Student: The target is the Rv2525c-like glycoside hydrolase-like domain-containing protein from Martelella.

Target sequence: MYRIIDTPWDTTAYIPQLKSGGVETVIRYYNLEDSSSLPQKQFQPAEASALAAAGLTMAVVFEQTGGADGKIGDLDPANGSRDAAQALKLAAAIGQPHGSAIYFSVDYDYYESADLQTVESYFAAVSKALKGAYRLGVYGSGTVASAVVGAGHAELIWLAGSTGWSGTEQMLATDNWALFQSEMDITEPLAHDGNTASSAFPNFGQFTLGSGPVS

Starting nanobody: QVQLAESGGGLVQAGGSLRLSCAASGRVFSLILMGWFRQAPGKERDFVAGIRLSDGSTYYADSVKGRFTITRDNYKNTLYLQMDSLKPEDTAVYYCKGPDLDYETDIVDHVWGQGTLVTVSS

The predicted pose of the binder on its target:
């Protein structure tokens, strides 16, 4: 079992299995609202407390619509201010310490100039709304990550497991990324993805409760 | 632990060719991607070319596409960069790189060679 996992499902009931499997960090979601297909997606204070009590660290990613259902209109710049405001509200609710990271998801292979400009404008709006309270990360392809970081809006890169997406193999070859989804669609003990971390980023924005960011 | 050693650099006239080699030694089972980077004086280290070890897919920087070819000899654990139609702007120290996955920790360590100098004279 990977030491770093991401999942759209509540992990509370699985904490013993995750610990015995060697998991150290659980990446959970912020969003506007859950769907009927993912009714446990939003990270909740009780789950965060249970993870912290078990000695696991956490990281977070904002994603309302992902996978095959994602579209460029989800990343309209007006949505950046809305999404950041919601992420701040959820971060406060779980007690996420300032200085840790919030990642924002671009879960599609955007590579055309107009699409990249929209993504950059979305992240500019997110960055402005966060006001430096949290480190800003981007989840996505290497091309999207390069554009967002190159524009100065995000500082942490989480590469998507879809390595055929534009620029992703090139970015994976560098030491500029913090996290990479190395195995997707693992079913046990609950549905999750496995991640690897870069030694260049021993702090990828993970945290626990009550003592500040984990370095 | 993986170690990378480059060779094949030197002085060449513009329009000429060179072939760089990168020999991987030690425990070489966790490399997921290998590539070449270069650093000209006073510049950042730039990506040149990469090859994915699982399927042999290749990737090139726009500045070298059509002129440089990356290949790998799986039996010798050696990465090659064939550089044709060389230009003075290709002058740099060339580095071989491989992310080395520690399966037990899920941490990628970034392994670099020591570099080999390529000088292209006009």
């Amino acid at each position: 079992m990977y030491r770093i996992i991401d999942t759209p499902w509540d992990t509370t009931a699985y904490i013993p299995q995750l610990k015995s499997g060697g998991v150290e960090t659980v990446i959970r979601y912020y969003n506007l609202e859950d769907s009927s297909s993912l009714p446990q997606k939003q990270f909740q204070p009780a789950e965060a407390s249970a993870l912290a009590a078990a000695g696991l660290t956490m990281a977070v990613v904002f994603e309302q619509t992902g996978g095959a259902d994602g579209k460029i209109g989800d990343l309209d710049p007006a949505n950046g201010s809305r999404d950041a405001a919601q992420a701040l509200k959820l971060a406060a609710a779980i007690g996420q310490p300032h200085g840790s990271a919030i990642y924002f998801s671009v879960d599609y292979d955007y590579y055309e100039s107009a699409d990249l400009q929209t993504v950059e404008s979305y992240f500019a709006a997110v960055s402005k709304a966060l006001k430096g309270a949290y480190r800003l990360g981007v989840y996505g392809s290497g091309t999207v990550a390069s554009a967002v970081v190159g524009a100065g809006h995000a500082e942490l890169i989480w590469l998507a497991g879809s390595t055929g997406w534009s620029g992703t193999e090139q970015m994976l070859a560098t030491d500029n990324w913090a996290l990479f989804q190395s195995e997707m669609d693992i079913t046990e003990p609950l549905a999750h993805d496995g991640n690897t971390a870069s030694s260049a980023f021993p702090n990828f924005g993970q945290f626990t409760l009550g003592s500040g960011p984990v370095s | 632990q993986v170690q990378l050693a480059e060779s094949g650099g030197g002085l060449v006239q513009a329009g000429g060719s060179l072939r760089l080699s990168c020999a991987a030694s030690g425990r070489v089972f966790s490399l997921i991607l290998m590539g070449w980077f270069r650093q000209a004086p006073g510049k950042e280290r730039d990506f040149v070319a990469g090859i994915r070890l699982s399927d042999g897919s290749t990737y090139y920087a726009d500045s070298v596409k059509g002129r440089f070819t990356i290949t790998r000899d799986n039996y010798k654990n050696t990465l090659y960069l064939q550089m044709d139609s060389l230009k003075p702007e290709d002058t740099a120290v060339y580095y071989c790189k491989g992310p080395d996955l520690d399966y037990e920790t899920d941490i990628v360590d970034h392994v670099w060679g020591q570099g080999t100098l390529v000088t292209v004279s006009s």

Tutor: Every structure and outcome here is computed by a prediction model, with nothing measured in an assay.

Student: Numbering sequentially along each chain, what's the verdict on L to F at position 33, in the nanobody's CDR1?

Tutor: Unfavorable: predicted binding is weaker. Neither the starting design nor this variant settles reliably on the target, so no contact can explain why the aromatic ring does worse. L33 stays.

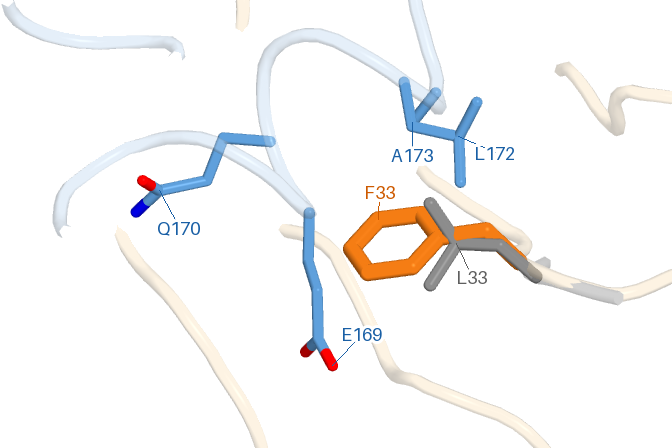
L to F at position 33 near target E169, Q170, L172 and A173, with the old side chain gray, the new one orange and target residues blue. Dashes in these pictures mark polar contacts in a single prediction; the text follows the consensus of the predictions, so the two can differ.

Student: Is I to V at position 32 tolerated without loss of affinity?

Tutor: No, modelled affinity falls. Valine keeps the branched, hydrophobic character of this CDR1 residue with one carbon fewer. Both placements are uncertain, so I can't point to a lost contact. I32 is kept.

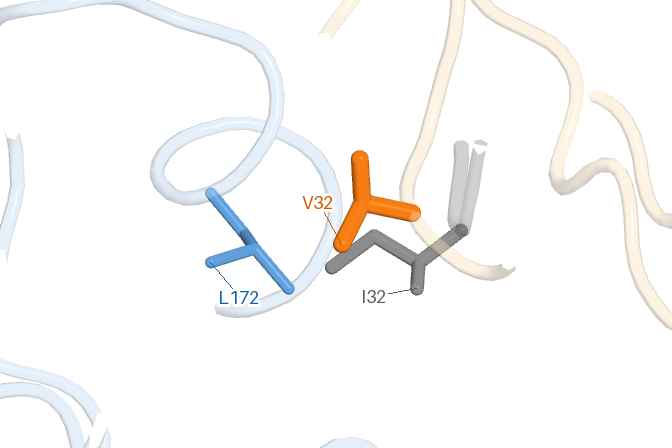
I to V at position 32, with target L172.

Student: Compared with the current lead, does T to E at position 105 with H to T at position 110 improve binding?

Tutor: No, computed binding declines. The pair adds a negative charge to CDR3 and removes a ring. There is still no dependable binding mode, and their effects can't be separated. Both are dropped.

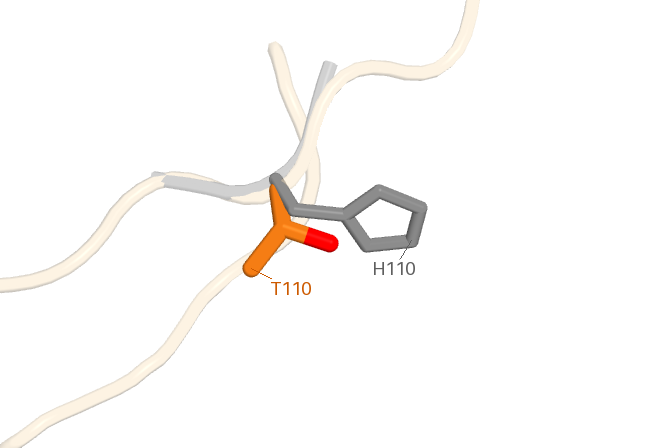
H to T at position 110, with the old binder laid onto the new pose and no target residue close enough to draw.

Student: Should D to E at position 106 be avoided?

Tutor: Yes, predicted binding drops. This CDR3 side chain keeps its charge and grows by one carbon, but without a trustworthy complex the cause stays open. The starting design remains the current lead.

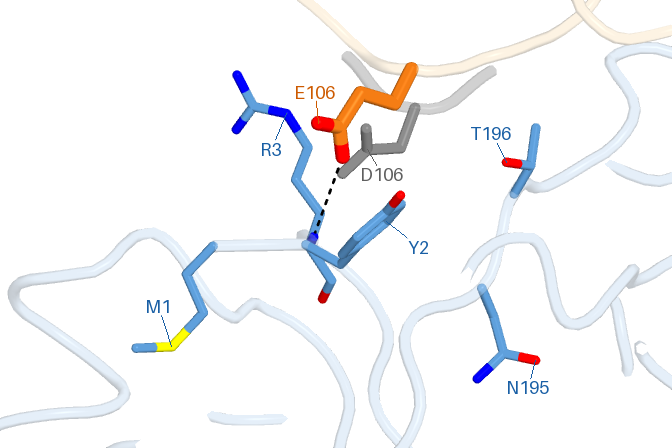
D to E at position 106, with target M1, Y2, R3, N195 and T196.

Student: What's the verdict on L to P at position 33?

Tutor: Favorable: stronger binding is predicted, and this becomes the current lead. The nanobody now takes a well-defined position, with P33 resting against E169 and L172 on a target helix. Proline is compact and restricts the backbone, so it may hold CDR1 in a shape that fits there, as leucine and phenylalanine apparently do not.

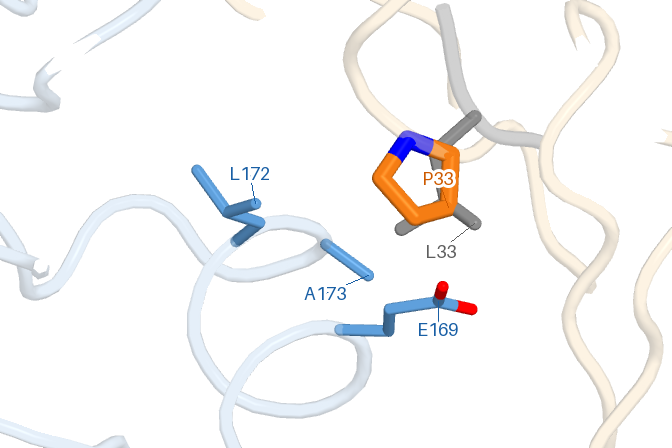
L to P at position 33, with target E169, L172 and A173.

Student: Is D to R at position 106 tolerated?

Tutor: No, predicted affinity falls sharply, so D106 stays. In the current lead it lies against target Y2 and R3, hydrogen-bonds to the backbone of R3, and makes a backbone-to-backbone hydrogen bond with target A197. With arginine, the model can no longer place the binder reliably. A long, positive side chain probably can't replace aspartate's short hydrogen-bond acceptor, and it may be repelled by R3.

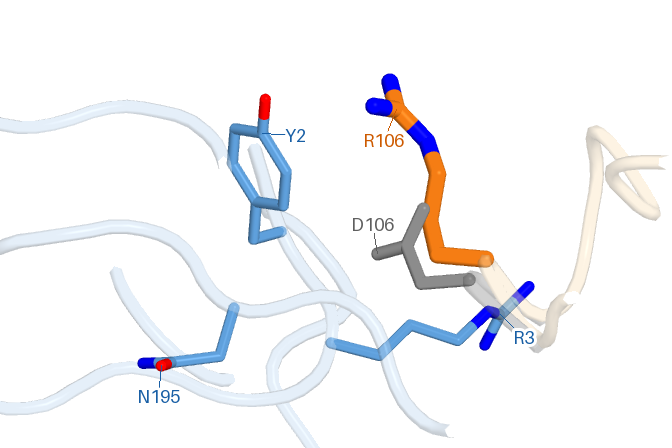
D to R at position 106, with target Y2, R3 and N195.

Student: Does V to P at position 108 improve on the current lead?

Tutor: No, modelled binding declines steeply, and the change is discarded. V108, in CDR3, touches target W177, and its backbone hydrogen-bonds with target A197 and S199, much like a strand joining a sheet. Proline has no backbone NH to donate and bends the chain, which could explain why the defined binding mode disappears.

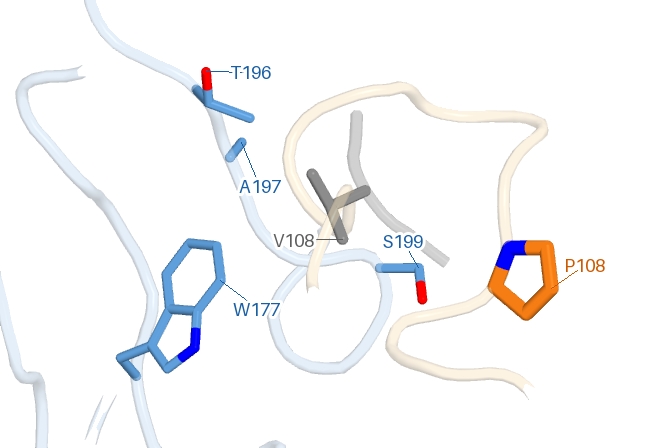
V to P at position 108, with the variant laid onto the earlier design's pose beside target W177, T196, A197 and S199.

Student: Should Y to W at position 59 be avoided?

Tutor: No, it boosts predicted binding and joins the current lead. Y59, in CDR2, sits against target E169 and Q170 and hydrogen-bonds to the backbone of E169. Tryptophan gives up that bond while keeping both neighbors. Its broader ring may cover this part of the helix well enough to outweigh the loss.

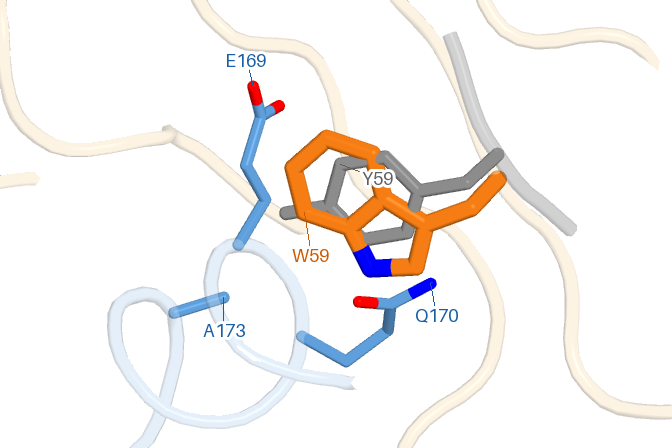
Y to W at position 59, with target E169, Q170 and A173.

Student: What's the verdict on I to Y at position 32 with D to G at position 106?

Tutor: Strongly unfavorable: computed binding is much weaker, and neither is kept. I32 nestles against a hydrophobic patch of target L172, W177 and F180, while D106 holds its bonds to R3 and A197. The variant has no reliable placement. Tyrosine may crowd the patch, and glycine removes the carboxylate and loosens CDR3; either or both could be responsible.

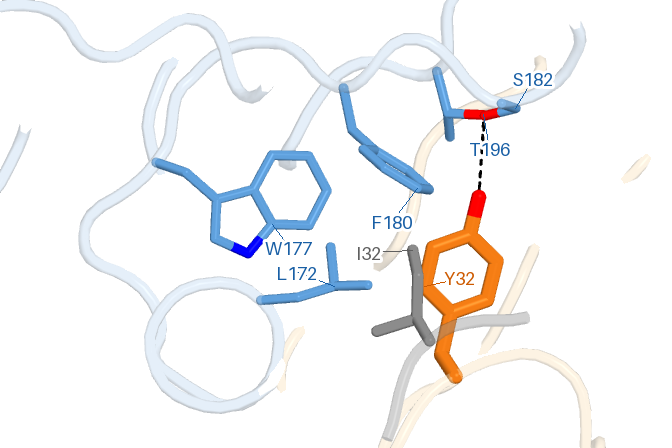
I to Y at position 32, with target L172, W177, F180, S182 and T196.

Student: Is D to S at position 55 with D to Y at position 109 tolerated?

Tutor: Yes, predicted affinity even improves, and both enter the current lead. D55, in CDR2, puts a negative charge near target E169, whereas neutral serine only grazes it. In CDR3, D109 hydrogen-bonds to target S199, and tyrosine leans against that residue instead. Binder V108 also loses touch with target T196. Less repulsion and new packing are both plausible benefits, but this step can't divide the credit.

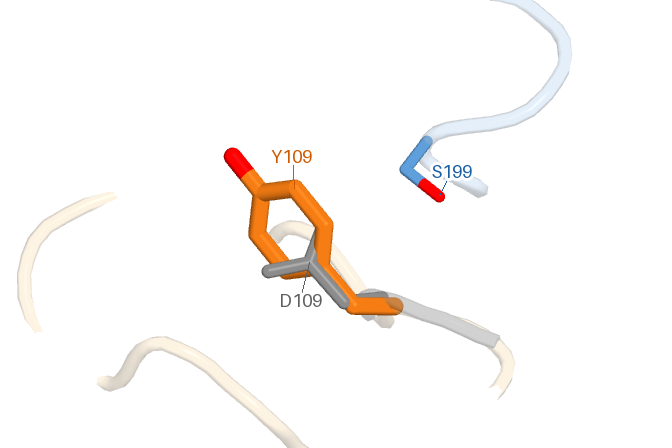
D to Y at position 109, with target S199.

Student: Does P to K at position 33 with D to V at position 106 improve on the current lead?

Tutor: No, expected binding declines greatly, so both are dropped. P33 fits against target E169, L172 and A173, and D106 against Y2, R3 and T196, with its usual hydrogen bonds. Afterwards the binder's position becomes uncertain. Lysine gives up proline's rigidity and valine's side chain can't accept a hydrogen bond, though neither effect is isolated.

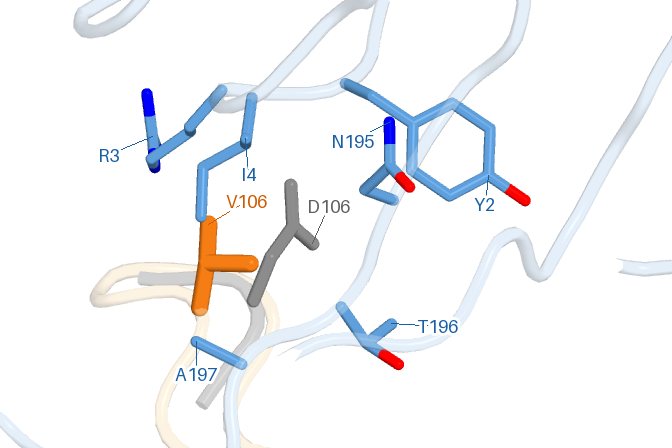
D to V at position 106, with the variant laid onto the earlier design's pose beside target Y2, R3, I4, N195, T196 and A197.

Student: Should V to D at position 108 be avoided?

Tutor: Yes, predicted binding drops heavily and no clear binding mode survives. V108 stays. Unlike proline, aspartate could still offer backbone bonds to target A197 and S199, so the side chain seems to matter too. It would put a charge where valine meets target W177, and it is less suited to an extended backbone.

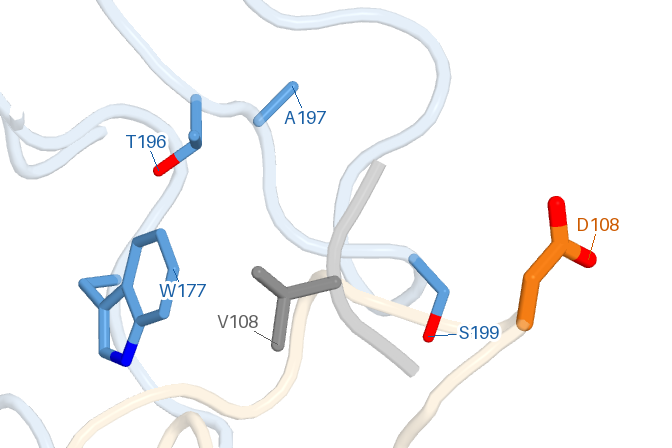
V to D at position 108, with the variant laid onto the earlier design's pose beside target W177, T196, A197 and S199.

Student: What's the verdict on S to Y at position 55?

Tutor: Unfavorable: modelled binding is weaker, and S55 is retained. Serine brushes target E169, while tyrosine finds no lasting partner. Binder S57 gains a hydrogen bond to E169 and V108 regains target T196, so the contacts don't readily explain the decline.

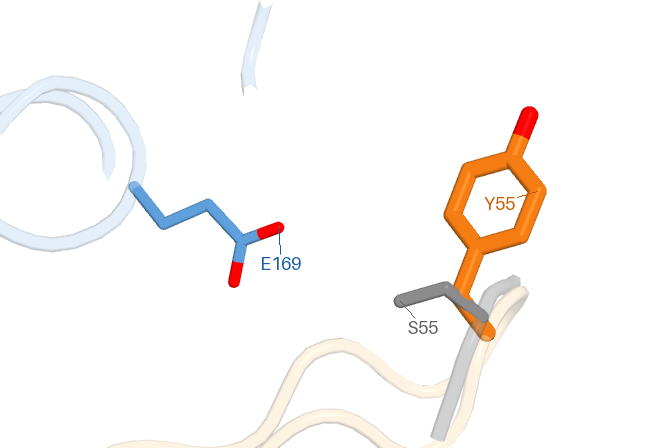
S to Y at position 55, with target E169.

Student: Is F to S at position 29 tolerated?

Tutor: Yes, and predicted affinity improves greatly, making this the current lead. F29, in CDR1, lies against target T196. Serine makes no consistent contact, but binder L31 now reaches target F180 and T196. Binder K97 trades a hydrogen bond to the backbone of target T174 for packing against it, and binder R52 loses its hydrogen bond and packing with target T163. Removing the bulky ring may let CDR1 settle with L31 on the target's strands.

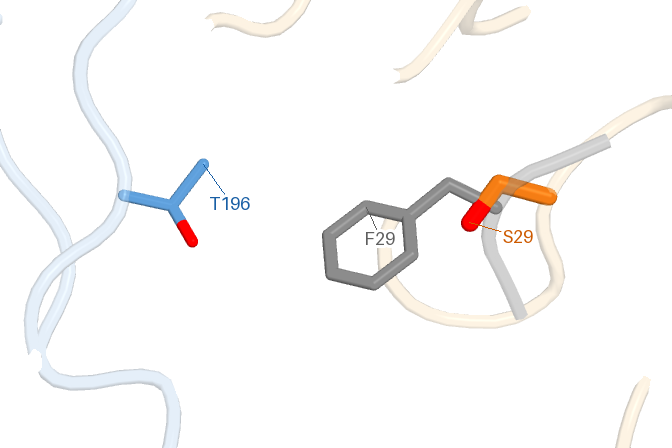
F to S at position 29, with target T196.

Student: Does L to Y at position 31 improve on the current lead?

Tutor: No, computed binding is far weaker, so L31 stays. Leucine fits against target F180, S182 and T196. Tyrosine keeps the first two and swaps packing on T196 for a hydrogen bond, while binder R52 recovers its contacts with target T163. The larger ring may disturb a close fit that the extra hydrogen bonds can't make up for.

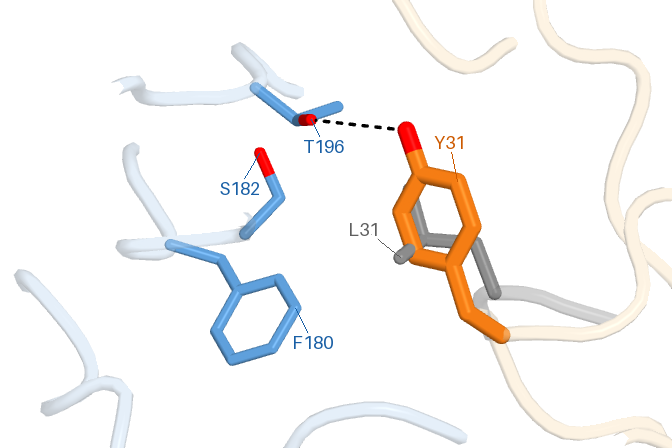
L to Y at position 31, with target F180, S182 and T196.

Student: Which design comes out best overall?

Tutor: The one with F to S at position 29, L to P at position 33, D to S at position 55, Y to W at position 59 and D to Y at position 109. It is predicted to bind far better than the start, with a confidently modelled interface.

Its sequence: QVQLAESGGGLVQAGGSLRLSCAASGRVSSLIPMGWFRQAPGKERDFVAGIRLSSGSTWYADSVKGRFTITRDNYKNTLYLQMDSLKPEDTAVYYCKGPDLDYETDIVYHVWGQGTLVTVSS

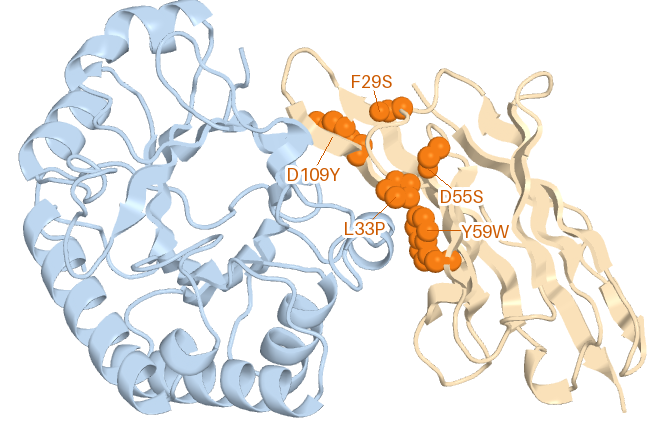
The whole final complex, with the target pale blue, the binder pale orange and side chains that differ from the start as orange spheres.

Student: What does this target want from a binder?

Tutor: The predictions favor aliphatic side chains in CDR1: L31 on target F180, S182 and T196, I32 on target L172, W177 and F180, and compact P33 against the helix at L172. A small residue at binder position 29 appears to help that fit.

In CDR3, they favor short, acidic D106 bonding to the backbone of target R3, and hydrophobic V108 against target W177, with both pairing their backbones with target A197. Binder I107, Y109 and H110 add contacts around target W177, S198 and S199.

Along the helix, they favor a broad aromatic at binder position 59 and possibly a small, neutral residue at 55. Binder R52 forms a salt bridge with target E169, and binder F37 and K97 meet target T174, though these three are never varied.

The predictions disfavor aromatics at binder positions 29, 31, 33 and 55, and proline or aspartate at 108. Every variant replacing D106 also does worse, although some carry a second change. Here, close packing and an intact CDR3 backbone pairing seem to count for more than extra side-chain hydrogen bonds.